The starting design is a 79-residue minibinder that lays two helices against its target, a putative transcriptional regulator from Actinomycetes. All structures and outcomes here are computed, so "better" reflects a predicted interface and never a measured affinity.

Target: MDETQGYCSVFHRAVELIGRRWNGPIIRALLDGADRFGEIRSRIPGLTDRLLAQRLRELEREGVVERASSATTVHYTLTTKGHSLAPVIESIAQWAAAWEPPGSTSSAQGRSAADSRRR

Starting binder: MFEGFSKEEKEEIEKLLQKAISKNLRKHEEATRIYKIIAKKEGGEEQEKALEKLRIMRKSLTRRIPYLYFLLQEVERSR

The binder's first helix rests on the target's strand residues Glu66, Ala68, His75 and Thr77 and reaches helical Thr80 and His83. Its second helix runs past the target's Leu31 to Asp35, then along the helix spanning His83 to Gln94. Each mutation below changes one binder residue in the best design so far.

Does predicted binding get better or worse with Phe70Lys?

Result: Better, and the mutation is kept. On the second helix, Phe70 only grazes the target's Glu90, and lysine makes no lasting contact. A charged side chain may suit this spot near an acid better than a largely unused aromatic ring, but the contacts don't explain the gain.

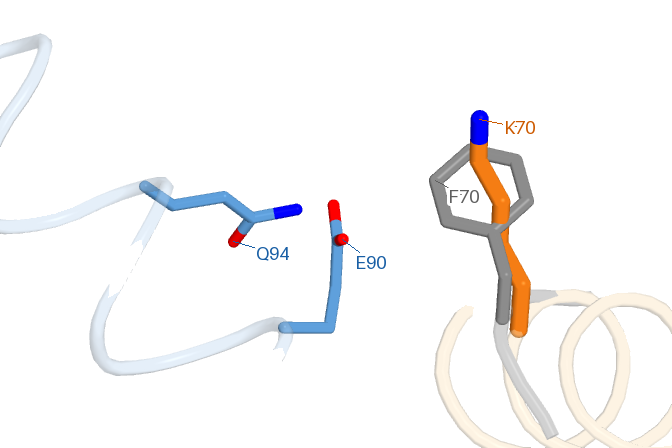
Phe70Lys near the target's Glu90 and Gln94, with the old side chain in gray, the new one in orange and target residues in blue. In every panel, a dashed line is a polar contact in that particular model; some don't hold up in repeat predictions, and the text doesn't count them.

Would Lys59Asn be preferred over the best design so far?

Result: No, it is predicted to bind worse. Lys59, on the second helix, packs against the target's Asp35 and forms salt bridges with Asp35 and Glu39. Asparagine manages only a hydrogen bond to Asp35. This acidic patch probably needs lysine's charge and reach, so lysine stays.

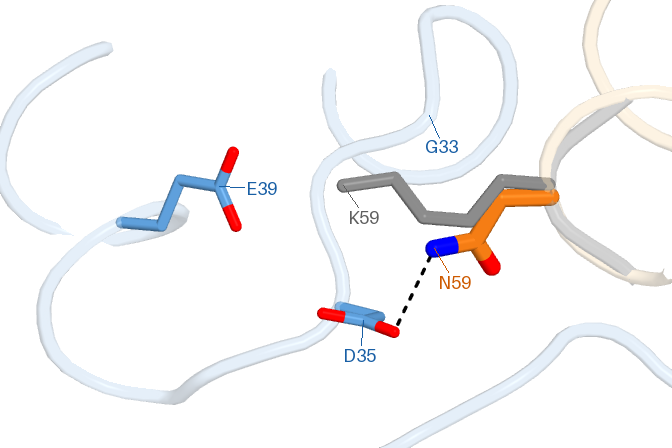
Lys59Asn with the target's Gly33, Asp35 and Glu39.

Is the Arg58Lys mutant a better binder?

Result: Yes, by prediction, and it becomes the best design so far. Arg58 by now only brushes the target's Ala68, His75 and Thr77. Lysine hydrogen-bonds to His75 and packs against Thr77, suggesting that its slimmer tip fits this strand better. Other hydrogen bonds shift too: the binder's Tyr35 and Arg55 lose theirs to His75, while its Glu48 bonds to the target's Ser70 and Thr72.

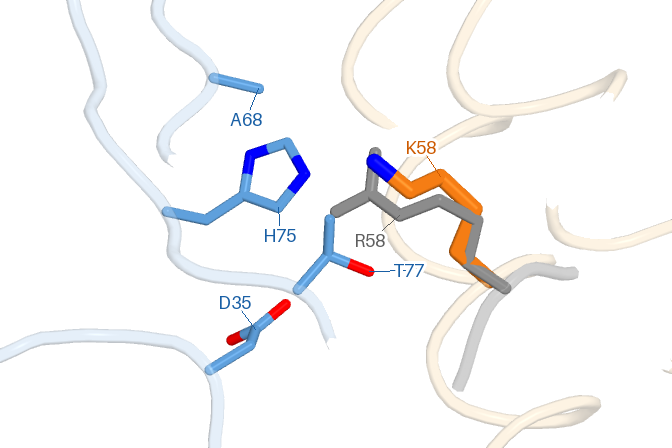
Arg58Lys with the target's Asp35, Ala68, His75 and Thr77.

Would His28Ile tighten or loosen the grip on the target?

Result: Loosen it greatly, the prediction says. His28, on the first helix, hydrogen-bonds to the target's Thr77 and packs against Thr77 and His83. With isoleucine, the binder can't be placed reliably. A branched, nonpolar side chain likely makes a poor substitute for a flat, polar ring here.

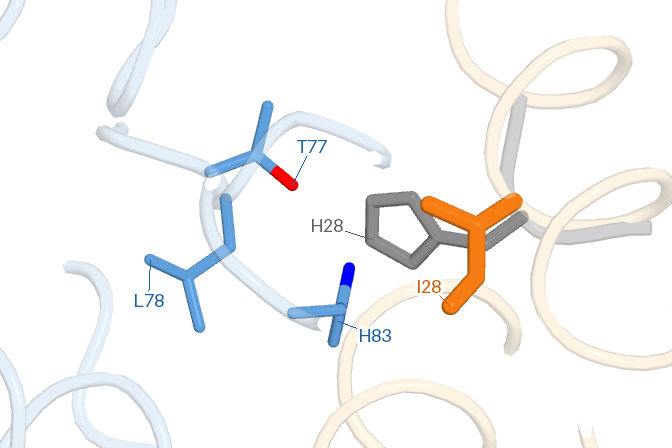
His28Ile laid onto the earlier design's pose, with the target's Thr77, Leu78 and His83.

What happens to binding with Glu29Gln?

Result: Most likely little, and the mutation is not kept. Glutamate and glutamine both just skim the target's Thr80 from the first helix, so the charge seems to matter little.

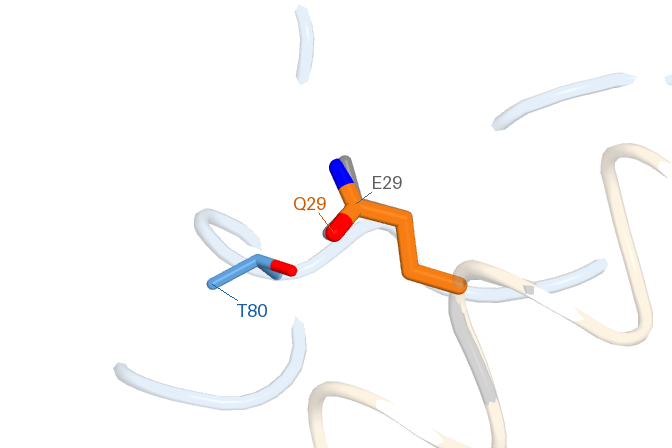
Glu29Gln beside the target's Thr80.

Would Ile65Gly engage the target better than the best design so far?

Result: No, it is predicted to be far worse. Ile65 packs against the target's His83, and the glycine mutant has no dependable docked position. Glycine removes that packing surface and may also destabilize the second helix.

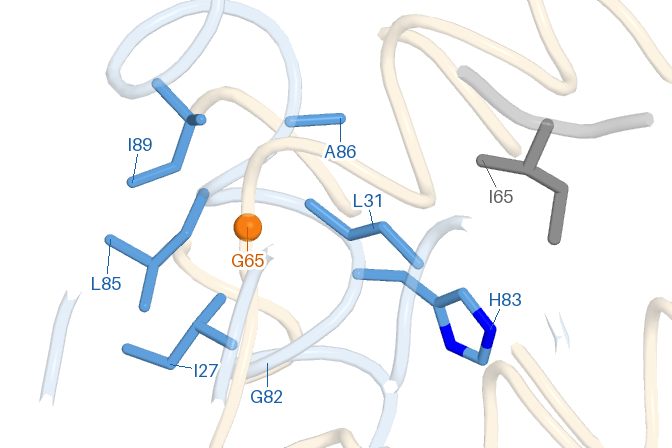
Ile65Gly laid onto the earlier design's pose, with target residues including Leu31, His83 and Ala86.

Does His28Arg make a better binder?

Result: No, a far poorer one in the model. Arginine can donate hydrogen bonds, yet replacing the ring that sits against the target's Thr77 and His83 again leaves the binding position uncertain. Taken with isoleucine, this suggests the site needs histidine's compact shape as well as its polarity.

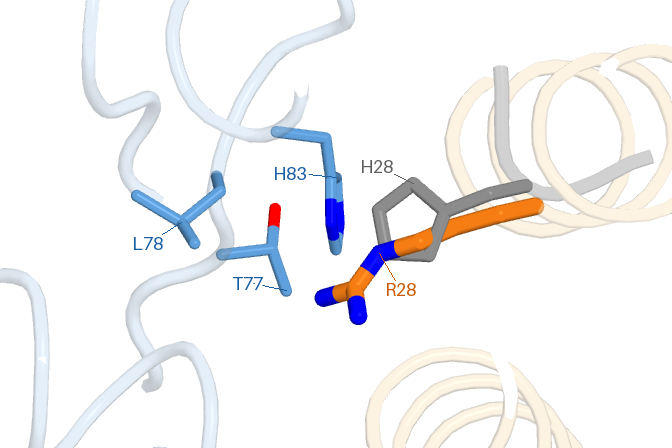
His28Arg with the target's Thr77, Leu78 and His83.

Is the grip tighter or looser with Arg63Gly?

Result: Looser, as predicted. Arg63 reaches from the second helix to pack against the target's Asp32 and Gly33. Glycine holds no contact there, and the binder's His28 also stops packing against Thr77. Lost surface and a more flexible helix could both contribute.

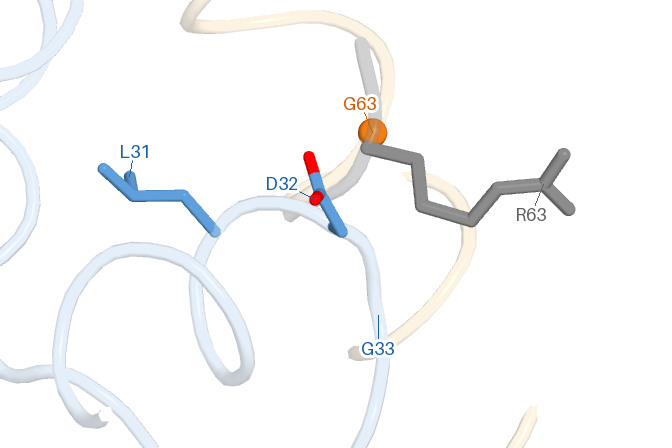
Arg63Gly with the target's Leu31, Asp32 and Gly33.

Does binding improve or decline with Tyr35Gln?

Result: It is expected to decline sharply. Tyr35, on the first helix, lies across the target's Ala68, Ser69 and His75. Glutamine scarcely reaches His75, and the binder's Lys58 loses its hydrogen bond to that residue. The strands appear to favor a broad ring.

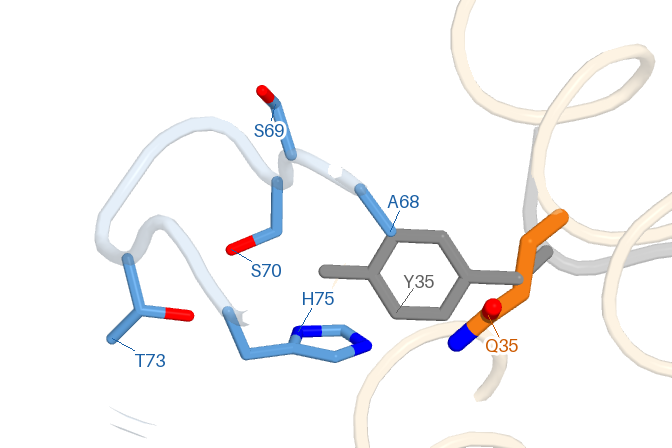
Tyr35Gln with target residues including Ala68, Ser69 and His75.

Would Pro66Thr be preferred for engaging the target?

Result: Yes, it is predicted to bind far better and is carried forward. Pro66, within the second helix, packs against the target's Leu31 and Ala86. Threonine gives up Ala86 but still packs against Leu31 and hydrogen-bonds to its backbone, which proline cannot do. Removing proline may also let the helix settle. Elsewhere, the binder's Glu29 and Lys58 gain hydrogen bonds to the target's Thr80 and Thr77, respectively.

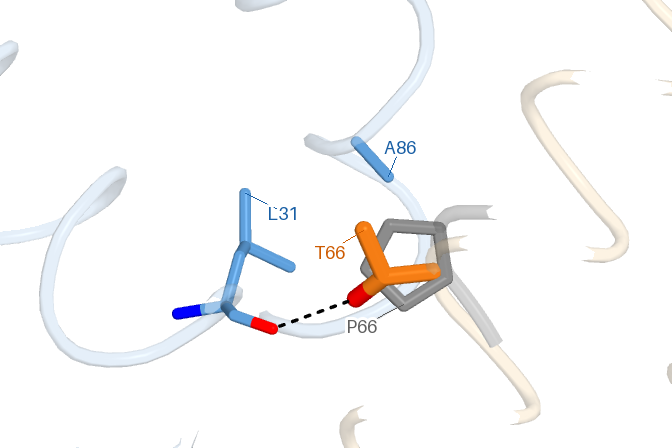
Pro66Thr with the target's Leu31 and Ala86.

Is the Arg55Lys mutant a stronger binder than the best design so far?

Result: No, the prediction is far weaker. Arg55, on the second helix, packs against the target's Asp35 and His75 and forms a salt bridge with Asp35, despite the target's positive Arg36 nearby. Lysine keeps the charge, but no reliable complex emerges. Charge alone is apparently not enough.

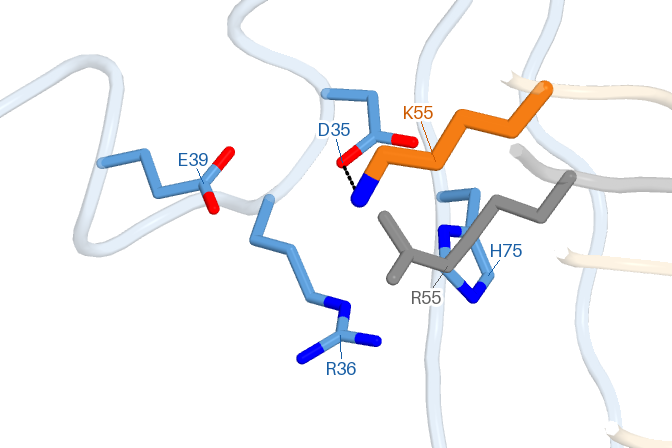
Arg55Lys with the target's Asp35, Arg36, Glu39 and His75.

Would Glu42Pro strengthen or weaken the hold?

Result: Likely neither, so glutamate stays. Position 42 lies in the loop between the binder's helices, where neither residue keeps contact with the target. A loop can often accommodate proline.

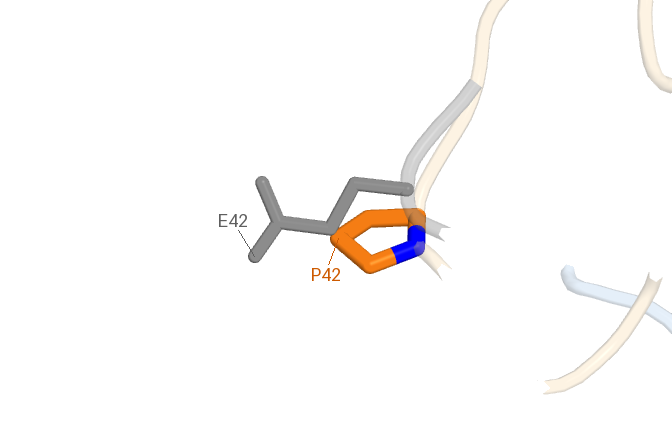
Glu42Pro, with no target residue close enough to draw.

Does binding get worse or better with Lys19Ala?

Result: Most likely neither, and it is not kept. Neither lysine nor alanine engages the target from this first-helix position, so trimming the side chain plausibly costs nothing.

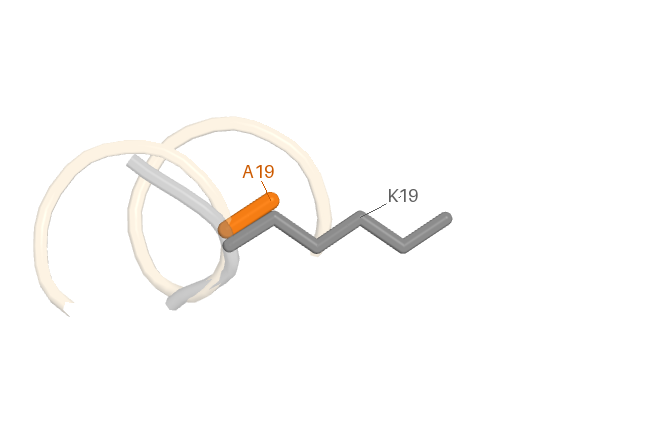
Lys19Ala, with no target residue within drawing range.

Would Glu74Asn be favored over the best design so far?

Result: No, predicted binding is about the same. Glu74, late in the second helix, has no lasting target contact. Asparagine lightly touches the target's Gln94, apparently too little to matter.

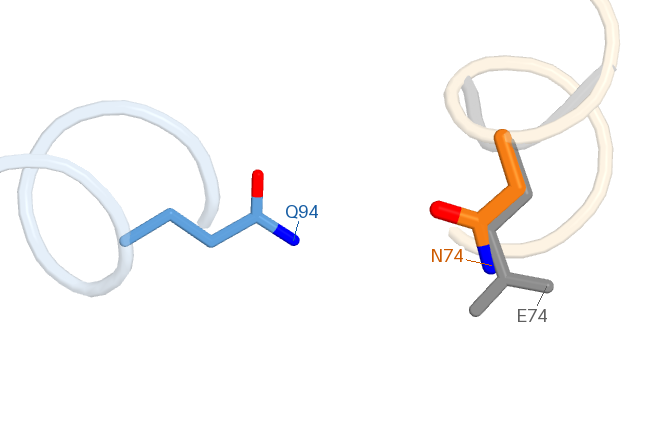
Glu74Asn near the target's Gln94.

Does Tyr35Lys give a better binder?

Result: No, a much poorer one by prediction. Tyrosine packs against the target's Ala68 and His75, which lysine only grazes. The binder's Glu48 also lets go of the target's Thr72, and its Lys58 loses the hydrogen bond to His75. As with glutamine, a flexible polar chain seems unable to replace the ring.

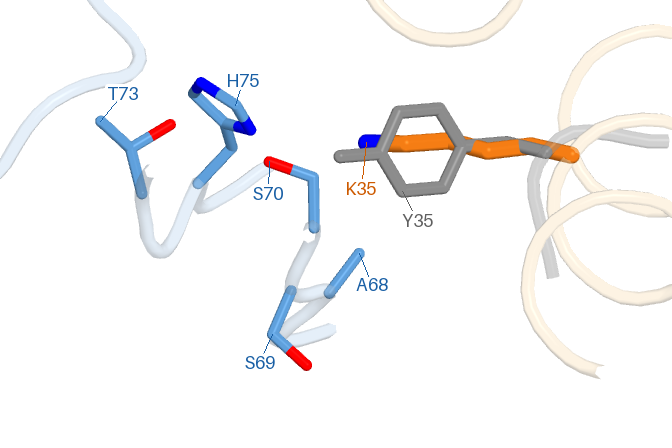
Tyr35Lys with target residues including Ala68, Ser69 and His75.

Would Arg55Gln tighten or loosen the grip?

Result: Loosen it, in the model. Glutamine still packs against the target's Asp35 and His75, but a hydrogen bond replaces the salt bridge to Asp35. The binder's Glu52 also loses its salt bridge to the target's Arg36. Since lysine fares badly too, arginine's advantage probably lies in combining charge with a broad, hydrogen-bonding tip.

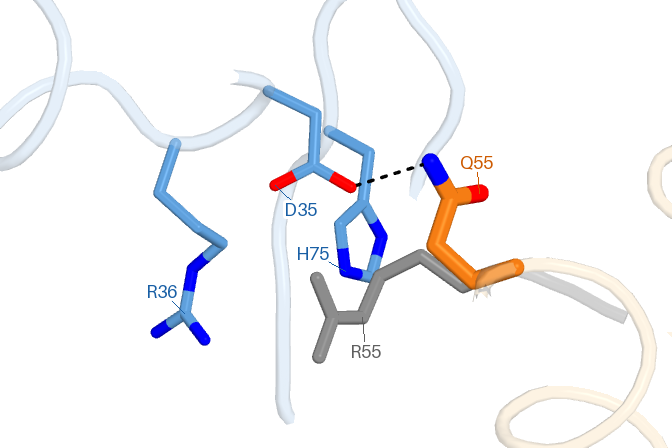
Arg55Gln with the target's Asp35, Arg36 and His75.

How does binding respond to Arg79Met?

Result: It is expected to stay about level, so arginine remains. This is the binder's C-terminal residue, and neither side chain holds on to the target.

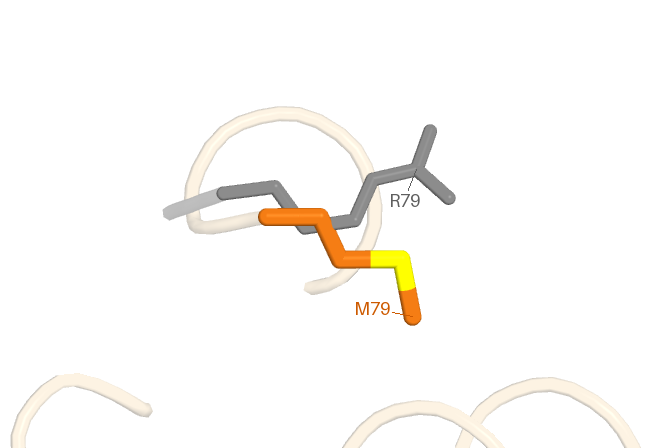
Arg79Met, with no target residue near enough to show.

The best design overall carries Phe70Lys, Arg58Lys and Pro66Thr. It is predicted to bind far better than the start, with a confidently modelled interface.

Final binder: MFEGFSKEEKEEIEKLLQKAISKNLRKHEEATRIYKIIAKKEGGEEQEKALEKLRIMKKSLTRRITYLYKLLQEVERSR

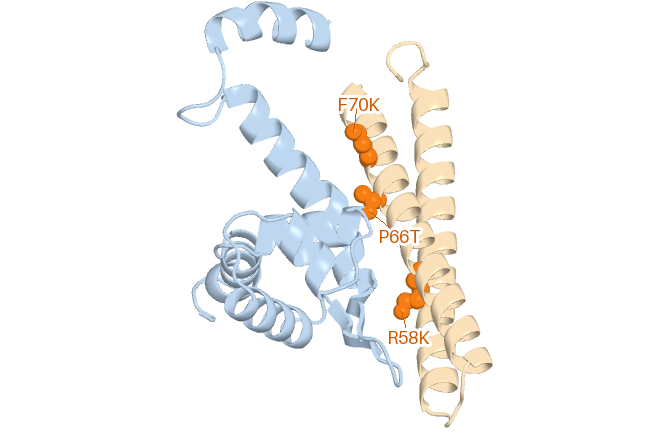
The final complex, with the target in pale blue, the binder in pale orange and the changed side chains as orange spheres.

So what does this target want? Along its strands, the predictions favor rings from the binder: His28 against the target's Thr77 and helical His83, and Tyr35 across its Ala68 and His75. The binder's position 58 does better with lysine than arginine, hydrogen-bonding to the target's His75 and Thr77. Around the target's acidic Asp35 and Glu39, the predictions favor long, positive side chains, specifically Arg55 and Lys59.

Further along the binder's second helix, they favor Arg63 by the target's Asp32, the nonpolar bulk of Ile65 against its His83, and a small hydrogen-bond donor, Thr66, at its Leu31 backbone. Lysine beats phenylalanine at the binder's position 70, for unclear reasons. The binder's Leu25, Thr62, Tyr69 and Gln73 also line the interface but are untested.

The predictions argue against replacing either ring with a chain, neutralizing positions 55 or 59, putting glycine at 63 or 65, or leaving proline at 66, while the changes tried at 19, 29, 42, 74 and 79 make little difference. Arginine and lysine should not be treated as interchangeable: the same swap is predicted to help at 58 and to hurt badly at 55.